# Editing an antibody against a Sel1 repeat protein

An arginine stands on one helix of our target, a Sel1 repeat family protein, where both chains of an antibody Fv meet it. In the starting design, the heavy chain (HC) and light chain (LC) each rest a phenylalanine against it, and the LC backbone adds hydrogen bonds. All structures and effects of edits described here are computed predictions, not measurements.

Target sequence: MADMSNGTADLQAQAEAGDAEAQFRYAQALQYGLGIPMDDDLSMQWYKASAKQGFERARFSLGEICKEGRIIPQDLMQAYVWYRTVADGGGELAAAGQEGCEEVLPYLTPEQVSQAKENATILQGRTT

Starting design: VH: EVQLVESGGGLVQPGGSLRLSCAASGFTSTKSYYHWVRQAPGKGLEWVAEFADGNDFKYYADSVKGRFTISADTSKNTAYLQMNSLRAEDTAVYYCARVERDGRSVFSGGGFDYWGQGTLVTVSS VL: DIQMTQSPSSLSASVGDRVTITCRASQSISSFLAWYQQKPGKAPKLLIYSASTLQSGVPSRFSGSRSGTDFTLTISSLQPEDFATYYCQQDRVLPLTFGQGTKVEIK

Modelled complex:
């Protein structure tokens, strides 16, 4: 087991138990090497787990990761999906999510945008 | 009334110890994220540590790791900073800070909308 | 760790002037940036969070913007009560880090 000093000792266990904030914190630790060795593949897995539970910071991070194309191949449609969930989520990062949507929008066809909006709605798990 | 009040500062010799307290009142969040931020005289702000009571998560700046311990007693709405092996460069005003926007416990990222008035720690021979 | 480089370190301006303070992150922090005002002997006061969101109760003459890793705090018409030191702070990743501060003096 990698050395998980400086506040990460219980994060893995909490993330495995399903805590969305712990999943995000553990993903961040893996991405930036915060008290443990960097591991991009595992980081992505935990960001996705957290984001599927609706954790706003995880959803925004996935938007950024999909847009950048460093850890995974660039996927601007998927970036739009994650940003859309943030923009429509009513949380603190809604404006940042909308900015992300606008940044990637010029690179998408209308059909891709329509599909991405539908995918974002499914991820939000809400019809209100 | 929402309030943070620090206490426990004072004069201490190098190698000594102090325990700071941050008493919180009026907060309605179900999760608490306490931060300590310090400011040496005439200098800028330096983040020191975080305690997230929902996860019992603790994280420290490298400059204090291994010497300082952050904790909280949720029954008293009080956070603590135990400072051991103090050095002259630890001399600072120590602030307690939280995020409590719209009654939500915003993830520990910062944008601290609540600060105490600070408590001075002087480490001098 | 993410370094925040703030400039200028100090400036003097007259009441009514437009004042601009900048902060650059050493790597991407998205919009995870806050601005604080601190007056002598007082705790910092949050002005702006999420790069551009004005904190409740803060006068509208304060605004924040982002371009990539460059962030700007603007005071559109400087007032006598704006004499203070201003700090940026990234809140993307631990450890949280502050800029060095900008002291604004009123002529």
């Amino acid at each position: 087991m990698a050395d998980m000093s400086n506040g990460t000792a219980d994060l893995q266990a909490q993330a495995e138990a399903g805590d969305a904030e712990a999943q995000f914190r553990y993903a961040q630790a893996l991405q930036y090497g915060l008290g443990i060795p960097m591991d991009d593949d595992l980081s992505m897995q935990w960001y996705k787990a957290s984001a599927k539970q609706g954790f706003e910071r995880a959803r925004f991070s996935l938007g950024e990761i999909c847009k950048e194309g460093r850890i995974i191949p660039q996927d601007l449609m998927q970036a739009y999906v994650w940003y859309r969930t943030v923009a429509d989520g009513g949380g603190e990062l809604a404006a940042a999510g909308q900015e992300g949507c606008e940044e990637v929008l010029p690179y998408l066809t209308p059909e891709q945008v329509s599909q991405a909006k539908e995918n974002a709605t499914i991820l939000q798990g809400r019809t209100t | 009334e929402v309030q943070l009040v620090e206490s426990g500062g004072g004069l201490v010799q190098p190698g000594g110890s102090l325990r700071l307290s941050c008493a919180a009142s009026g907060f309605t969040s179900t999760k608490s994220y306490y931060h300590w931020v310090r400011q040496a005289p005439g200098k800028g702000l330096e983040w020191v540590a975080e305690f997230a009571d929902g996860n019992d998560f603790k994280y420290y700046a490298d400059s204090v790791k291994g010497r300082f311990t952050i904790s909280a007693d949720t029954s008293k709405n009080t956070a603590y900073l135990q400072m051991n092996s103090l050095r002259a460069e630890d001399t600072a005003v120590y602030y307690c800070a939280r995020v409590e926007r719209d009654g939500r416990s915003v993830f520990s990222g910062g944008g601290f909308d609540y600060w105490g008035q600070g408590t001075l720690v002087t480490v001098s021979s | 760790d993410i370094q925040m480089t703030q400039s200028p370190s100090s400036l003097s301006a007259s009441v009514g002037d437009r004042v601009t303070i900048t902060c650059r992150a050493s790597q991407s922090i998205s919009s995870f940036l806050a601005w604080y005002q601190q007056k002598p002997g007082k705790a910092p006061k949050l002005l702006i969070y999420s790069a551009s969101t004005l904190q409740s109760g803060v006068p509208s003459r304060f605004s924040g913007s982002r371009s990539g890793t460059d962030f700007t705090l603007t005071i559109s018409s400087l007032q006598p009560e704006d004499f203070a030191t201003y700090y940026c702070q990234q809140d993307r990743v631990l450890p949280l880090t502050f800029g060095q501060g900008t002291k604004v003096e009123i002529k």

Residues are numbered sequentially along each chain, without an antibody numbering scheme. Each mutant is built on and compared with the current lead, the best design so far.

## HC Tyr33 to Arg and HC Arg101 to Tyr

HC Tyr33, in CDR-H1, lies against target Glu21 and hydrogen bonds to it. HC Arg101, in CDR-H3, forms a salt bridge with target Glu92. What is modeled here is an exchange of these two side chains, and it appears to impair binding severely.

The mutant has no reliable pose. Arginine beside a glutamate sounds attractive, but it may not replace the tyrosine's fit, and the other edit gives up a charge pair. Either could be responsible.

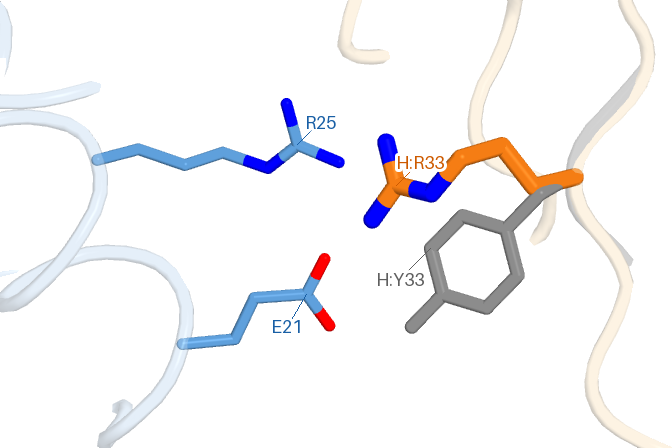
HC Tyr33 to Arg near target Glu21 and Arg25, overlaid on the earlier pose, with the old side chain gray, the new one orange and target residues blue. Throughout, dashed lines are the polar contacts of just the one model drawn; the text goes by what most predictions agree on, which may be fewer bonds.

## HC Tyr33 to Lys and HC Gly109 to Phe

Lysine now replaces the tyrosine at target Glu21, while HC Gly109, a CDR-H3 residue that grazes target Arg57, becomes phenylalanine. This mutant is predicted to bind much worse.

Its placement is too uncertain to read contacts from. Lysine lacks the flat ring, and phenylalanine may not fit where glycine sat, but the two effects cannot be separated.

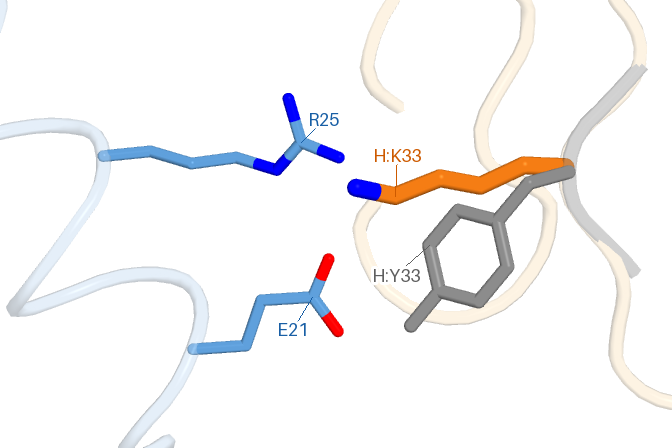
HC Tyr33 to Lys, overlaid on the earlier pose, with target Glu21 and Arg25.

## LC Ser30 to Ile and LC Phe32 to Trp

In CDR-L1, LC Ser30 hydrogen bonds to target Glu64, and LC Phe32 nestles against target Arg57, Phe60 and Leu93. Once they become isoleucine and tryptophan, the predicted interaction is badly undermined.

No dependable complex emerges. Isoleucine has no hydroxyl to offer, and tryptophan may be too large for the phenylalanine's place.

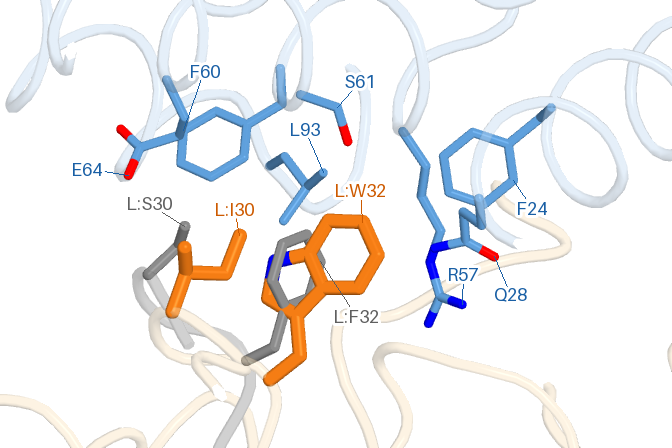
LC Ser30 to Ile and LC Phe32 to Trp, with target residues including Arg57, Phe60, Glu64 and Leu93.

## HC Phe57 to Glu

HC Phe57, in CDR-H2, leans on target Leu11 and Arg25. When glutamate is introduced here in the current lead, predicted binding is greatly weakened.

The pose is unresolved, but this time a single edit is responsible. Although glutamate could in principle pair with the arginine, this patch probably prefers a ring that covers both the leucine and the arginine's hydrocarbon stem.

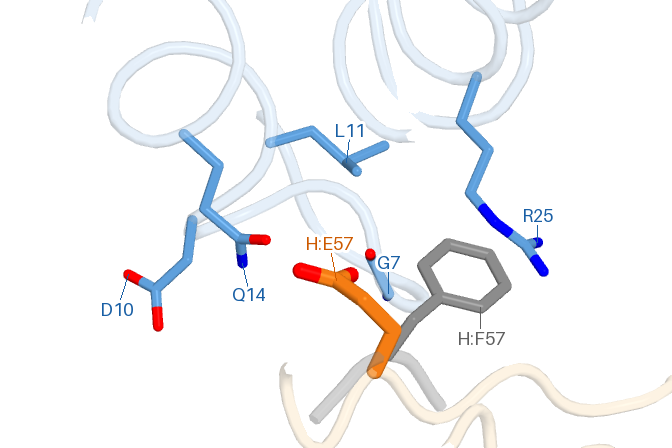
HC Phe57 to Glu, overlaid on the earlier pose, near target Asp10, Leu11 and Arg25.

## HC Tyr59 to Ser

Further along CDR-H2, HC Tyr59 rests against target Asn6. If it were changed to serine, binding would be expected to suffer heavily.

The antibody can no longer be placed with confidence. Serine keeps a hydroxyl but loses the ring and its reach, which suggests that those are what matter.

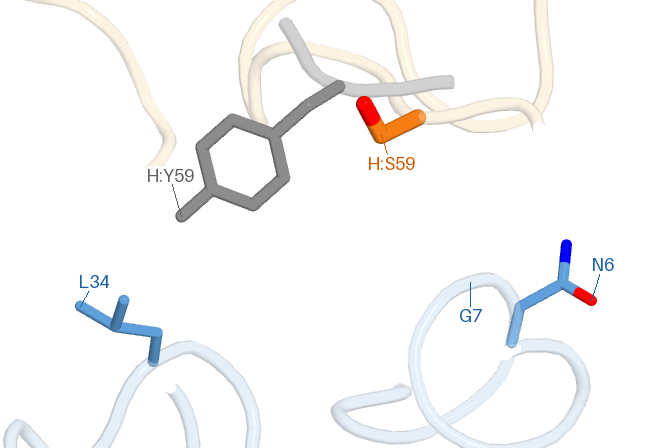
HC Tyr59 to Ser, with target Asn6, Gly7 and Leu34.

## HC Phe57 to Leu and HC Phe107 to Asp

HC Phe57 covers target Leu11 and Arg25, while HC Phe107, in CDR-H3, touches target Glu21, Phe24, Arg25, Phe55 and Arg57. The modeled change puts leucine and aspartate in their places, and it appears to impair binding sharply.

There is no trustworthy pose to inspect. Two rings disappear together, and the aspartate may be repelled by target Glu21, so neither edit can take the blame alone.

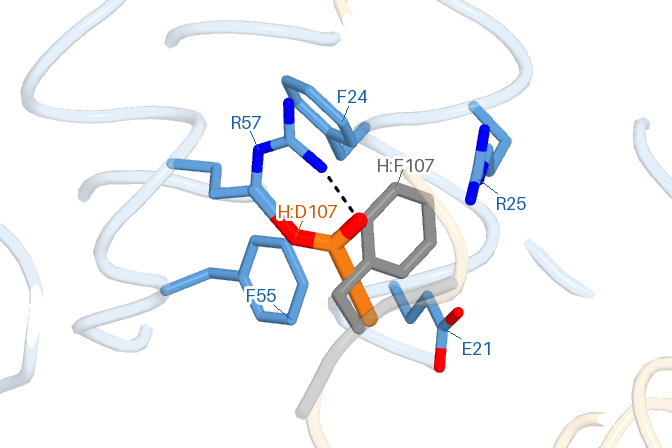
HC Phe107 to Asp among target Glu21, Phe24, Arg25, Phe55 and Arg57.

## LC Phe32 to Asp and LC Leu94 to Ile

Aspartate replaces the LC ring lying on target Arg57, Phe60 and Leu93. Isoleucine replaces LC Leu94, in CDR-L3, which only brushes target Arg25 and Leu34. This mutant is predicted to bind far worse.

Its contacts cannot be established. A charge against a largely hydrophobic patch is the likelier culprit, though the milder edit may contribute.

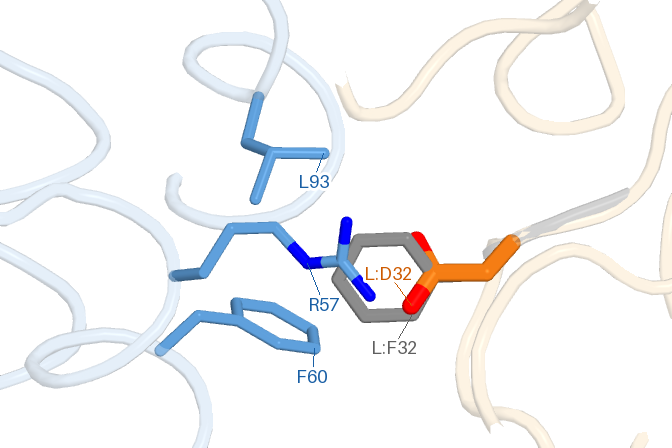
LC Phe32 to Asp, overlaid on the earlier pose, with target Arg57, Phe60 and Leu93.

## HC Tyr59 to Met and LC Val93 to His

HC Tyr59 meets target Asn6, and LC Val93, in CDR-L3, sits against target Tyr32 and Leu34. Once methionine and histidine take over, the modeled interaction is strongly undermined.

No clear binding arrangement results. Flexible methionine may be a poor substitute for a ring, or histidine may be too large and polar for the valine's spot.

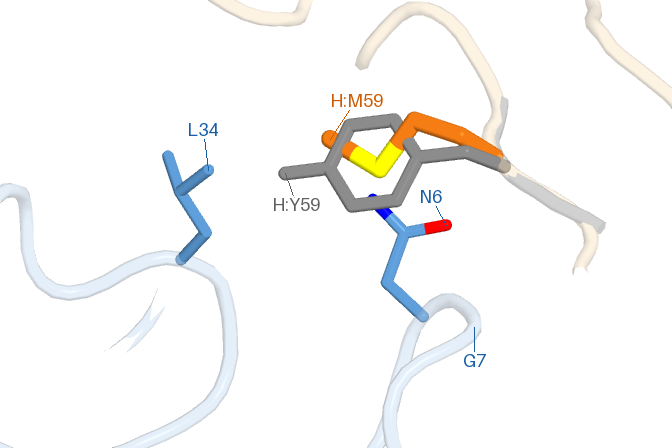
HC Tyr59 to Met, overlaid on the earlier pose, with target Asn6, Gly7 and Leu34.

## HC Tyr33 to Glu

Here the tyrosine that hydrogen bonds to target Glu21 is edited alone. When glutamate is introduced into the current lead, computed binding is drastically weakened.

The pose is again uncertain. Repulsion between the glutamates is plausible, but the arginine and lysine mutants also fare poorly, albeit with second edits. Loss of the tyrosine's shape and hydrogen bond would fit all three.

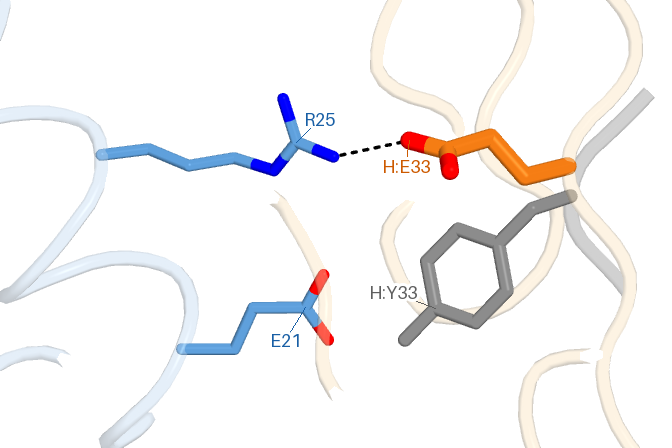
HC Tyr33 to Glu, with target Glu21 and Arg25.

## HC Asn55 to Leu and HC Phe107 to Ser

HC Asn55, in CDR-H2, makes a backbone hydrogen bond to target Gln14. HC Phe107 touches target Glu21, Phe24, Arg25, Phe55 and Arg57. If they became leucine and serine, binding would be expected to improve. This mutant replaces the starting design as the current lead.

HC Leu55 settles against target Glu21 and Ala22, while HC Ser107 only skims target Glu21. Elsewhere, LC Ser31 gains contact with target Phe60, and LC Thr53 hydrogen bonds to the backbone of target Glu92. Hydrogen bonds from LC Ser30 to target Glu64 and from the LC Arg92 backbone to target Arg57 are lost. The leucine's packing may help offset the missing ring, but this pair alone cannot assign credit.

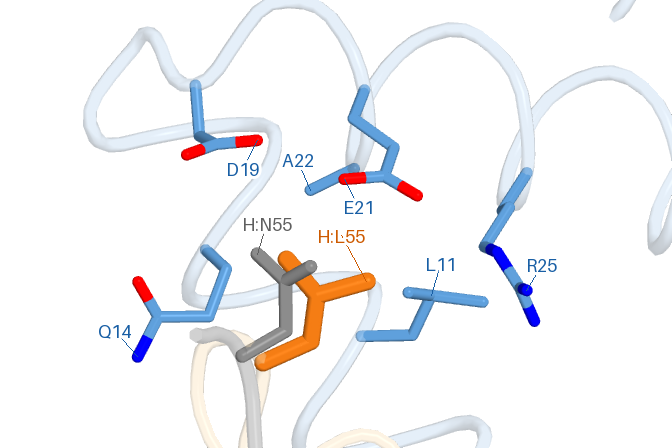
HC Asn55 to Leu, with target residues including Gln14, Glu21 and Ala22.

## HC Leu55 to Asn

HC Leu55 now lies on target Glu21 and Ala22. What is modeled is its return to asparagine, with HC Ser107 retained, and it appears to impair binding greatly.

The complex loses its well-defined pose. This isolates the leucine as important when serine occupies HC position 107, probably because a nonpolar side chain suits the alanine and the glutamate's stem. Whether the serine itself helps remains unknown.

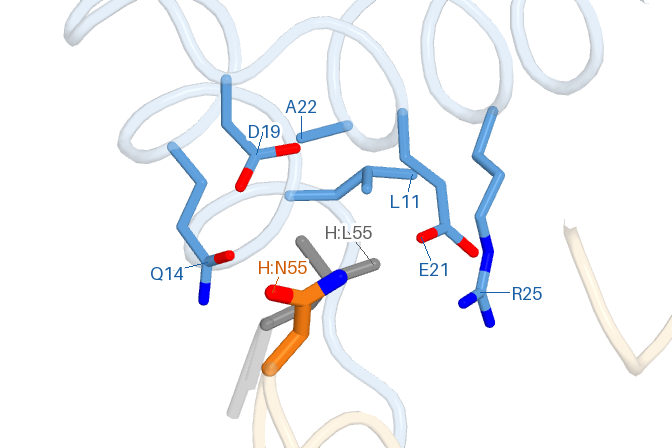
HC Leu55 to Asn, with target residues including Gln14, Glu21 and Ala22.

## LC Arg92 to Trp

In the current lead, LC Arg92 of CDR-L3 touches target Tyr32 and hydrogen bonds to target Gln31 and Tyr47, while its backbone bonds to target Gln28. The tryptophan mutant is predicted to bind better, and it becomes the current lead.

The pose shifts. LC Trp92 lies against target Arg57 and Phe60, hydrogen bonds to target Tyr32, and makes backbone hydrogen bonds to target Gln28 and Arg57. LC Ser30 regains its bond to target Glu64 and HC Tyr59 reaches target Leu34, although other LC contacts with target Phe60 and Glu92 are lost. A broad, neutral ring probably suits the target's arginine and phenylalanine better than another positive charge does.

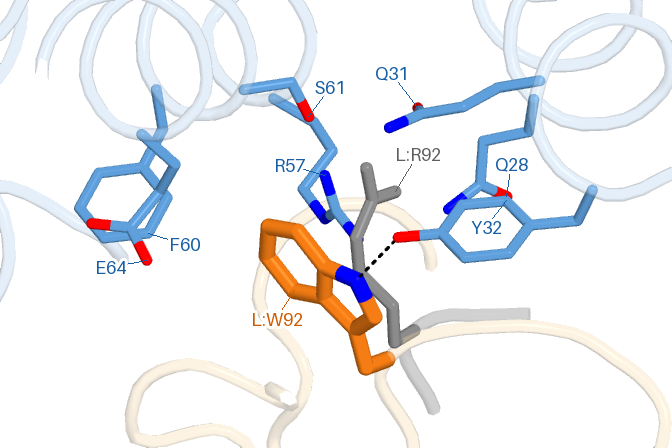
LC Arg92 to Trp, with target residues including Gln28, Tyr32, Arg57 and Phe60.

## HC Tyr59 to Ile

HC Tyr59 now spans target Asn6 and Leu34. Once it becomes isoleucine, the predicted interaction is undermined.

The isoleucine finds no consistent partner. Backbone hydrogen bonds from HC Lys58 to target Gly7 and from HC Tyr60 to target Asn6 disappear, as does the contact between LC Val93 and target Leu34. The tyrosine seems to hold its neighbors in place in a way that hydrophobicity alone cannot.

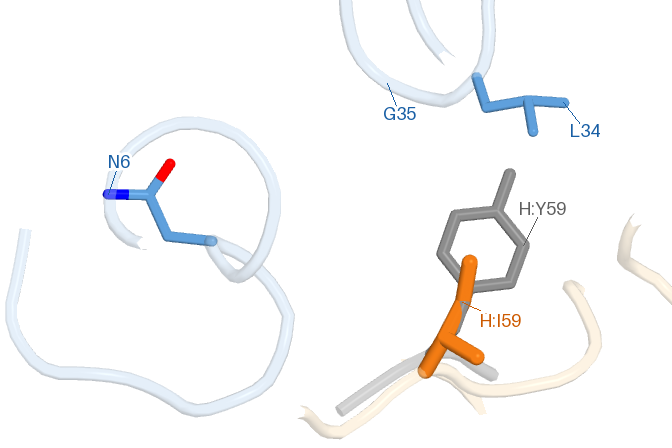
HC Tyr59 to Ile, with target Asn6, Leu34 and Gly35.

## HC Ser107 to Gln

HC Ser107 makes only glancing contact with target Phe55 and Arg57. When glutamine is introduced into the current lead, predicted binding is left essentially unchanged, and the serine stays.

HC Gln107 makes a backbone hydrogen bond to target Arg57, while LC Val93 loses touch with target Leu34. These changes may cancel, or the longer side chain may simply add little.

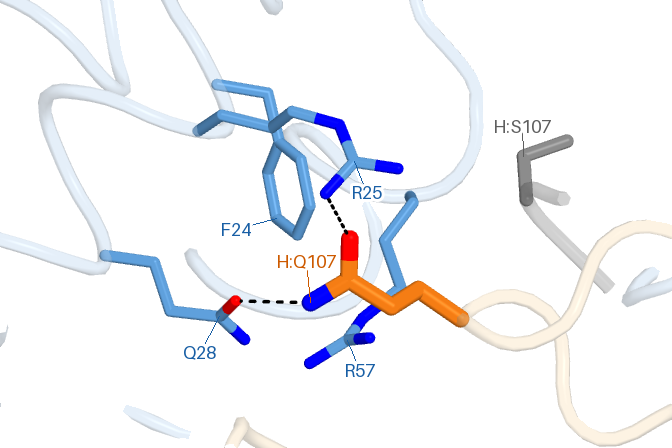
HC Ser107 to Gln, with the old binder overlaid on the new pose, near target Phe24, Arg25, Gln28 and Arg57.

## HC Tyr59 to His

Histidine puts a smaller, more polar ring where HC Tyr59 touches target Asn6 and Leu34. If this edit were made, binding would be expected to be severely compromised, so the current lead stands.

The histidine makes no lasting target contact. The neighboring backbone bonds to target Asn6 and Gly7 vanish again, along with the salt bridge from HC Lys31 to target Glu21. A new salt bridge from LC Arg66 to target Glu64 and extra packing by LC Trp92 do not compensate. Apparently, not just any ring will do.

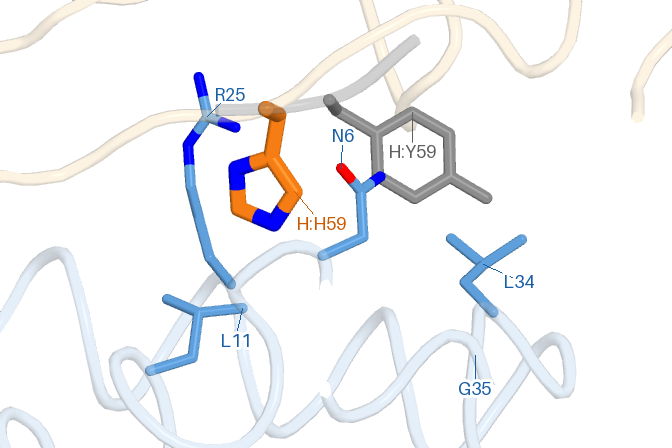
HC Tyr59 to His, with target residues including Asn6, Leu11 and Leu34.

## The edits carried forward

The best design combines HC Asn55 to Leu, HC Phe107 to Ser and LC Arg92 to Trp. Its interface is confidently modeled, and it is predicted to bind far better than the starting design.

Final sequence: VH: EVQLVESGGGLVQPGGSLRLSCAASGFTSTKSYYHWVRQAPGKGLEWVAEFADGLDFKYYADSVKGRFTISADTSKNTAYLQMNSLRAEDTAVYYCARVERDGRSVSSGGGFDYWGQGTLVTVSS VL: DIQMTQSPSSLSASVGDRVTITCRASQSISSFLAWYQQKPGKAPKLLIYSASTLQSGVPSRFSGSRSGTDFTLTISSLQPEDFATYYCQQDWVLPLTFGQGTKVEIK

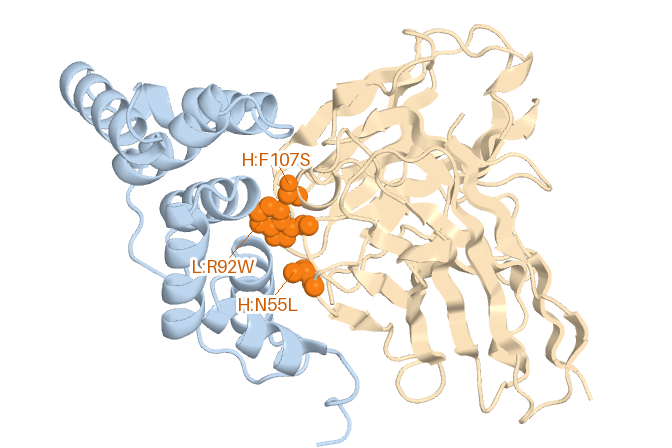
The whole final complex, with the target pale blue, the binder pale orange and the side chains that differ from the start as orange spheres.

## What this target wants

The predictions favor aromatic and nonpolar side chains laid against this target, even beside its charged residues. Single edits give the clearest support: leucine at HC 55 on target Glu21 and Ala22, phenylalanine at HC 57 on target Leu11 and Arg25, and tryptophan at LC 92 on target Arg57 and Phe60. They also favor tyrosine at HC 33, bonding to target Glu21, and at HC 59, spanning target Asn6 and Leu34.

LC Phe32, LC Val93, the hydroxyl of LC Ser30 and the positive charge of HC Arg101 look worth keeping, though each is edited only as part of a pair. Salt bridges from HC Lys31 to target Glu21 and from HC Glu50 to target Arg25 are present but untested. With HC Leu55 in place, HC 107 accepts serine or glutamine.

The predictions argue against trading interface rings for charges, even with an opposite charge nearby, and against replacing HC Tyr59, which appears to support the backbone hydrogen bonds on either side of it.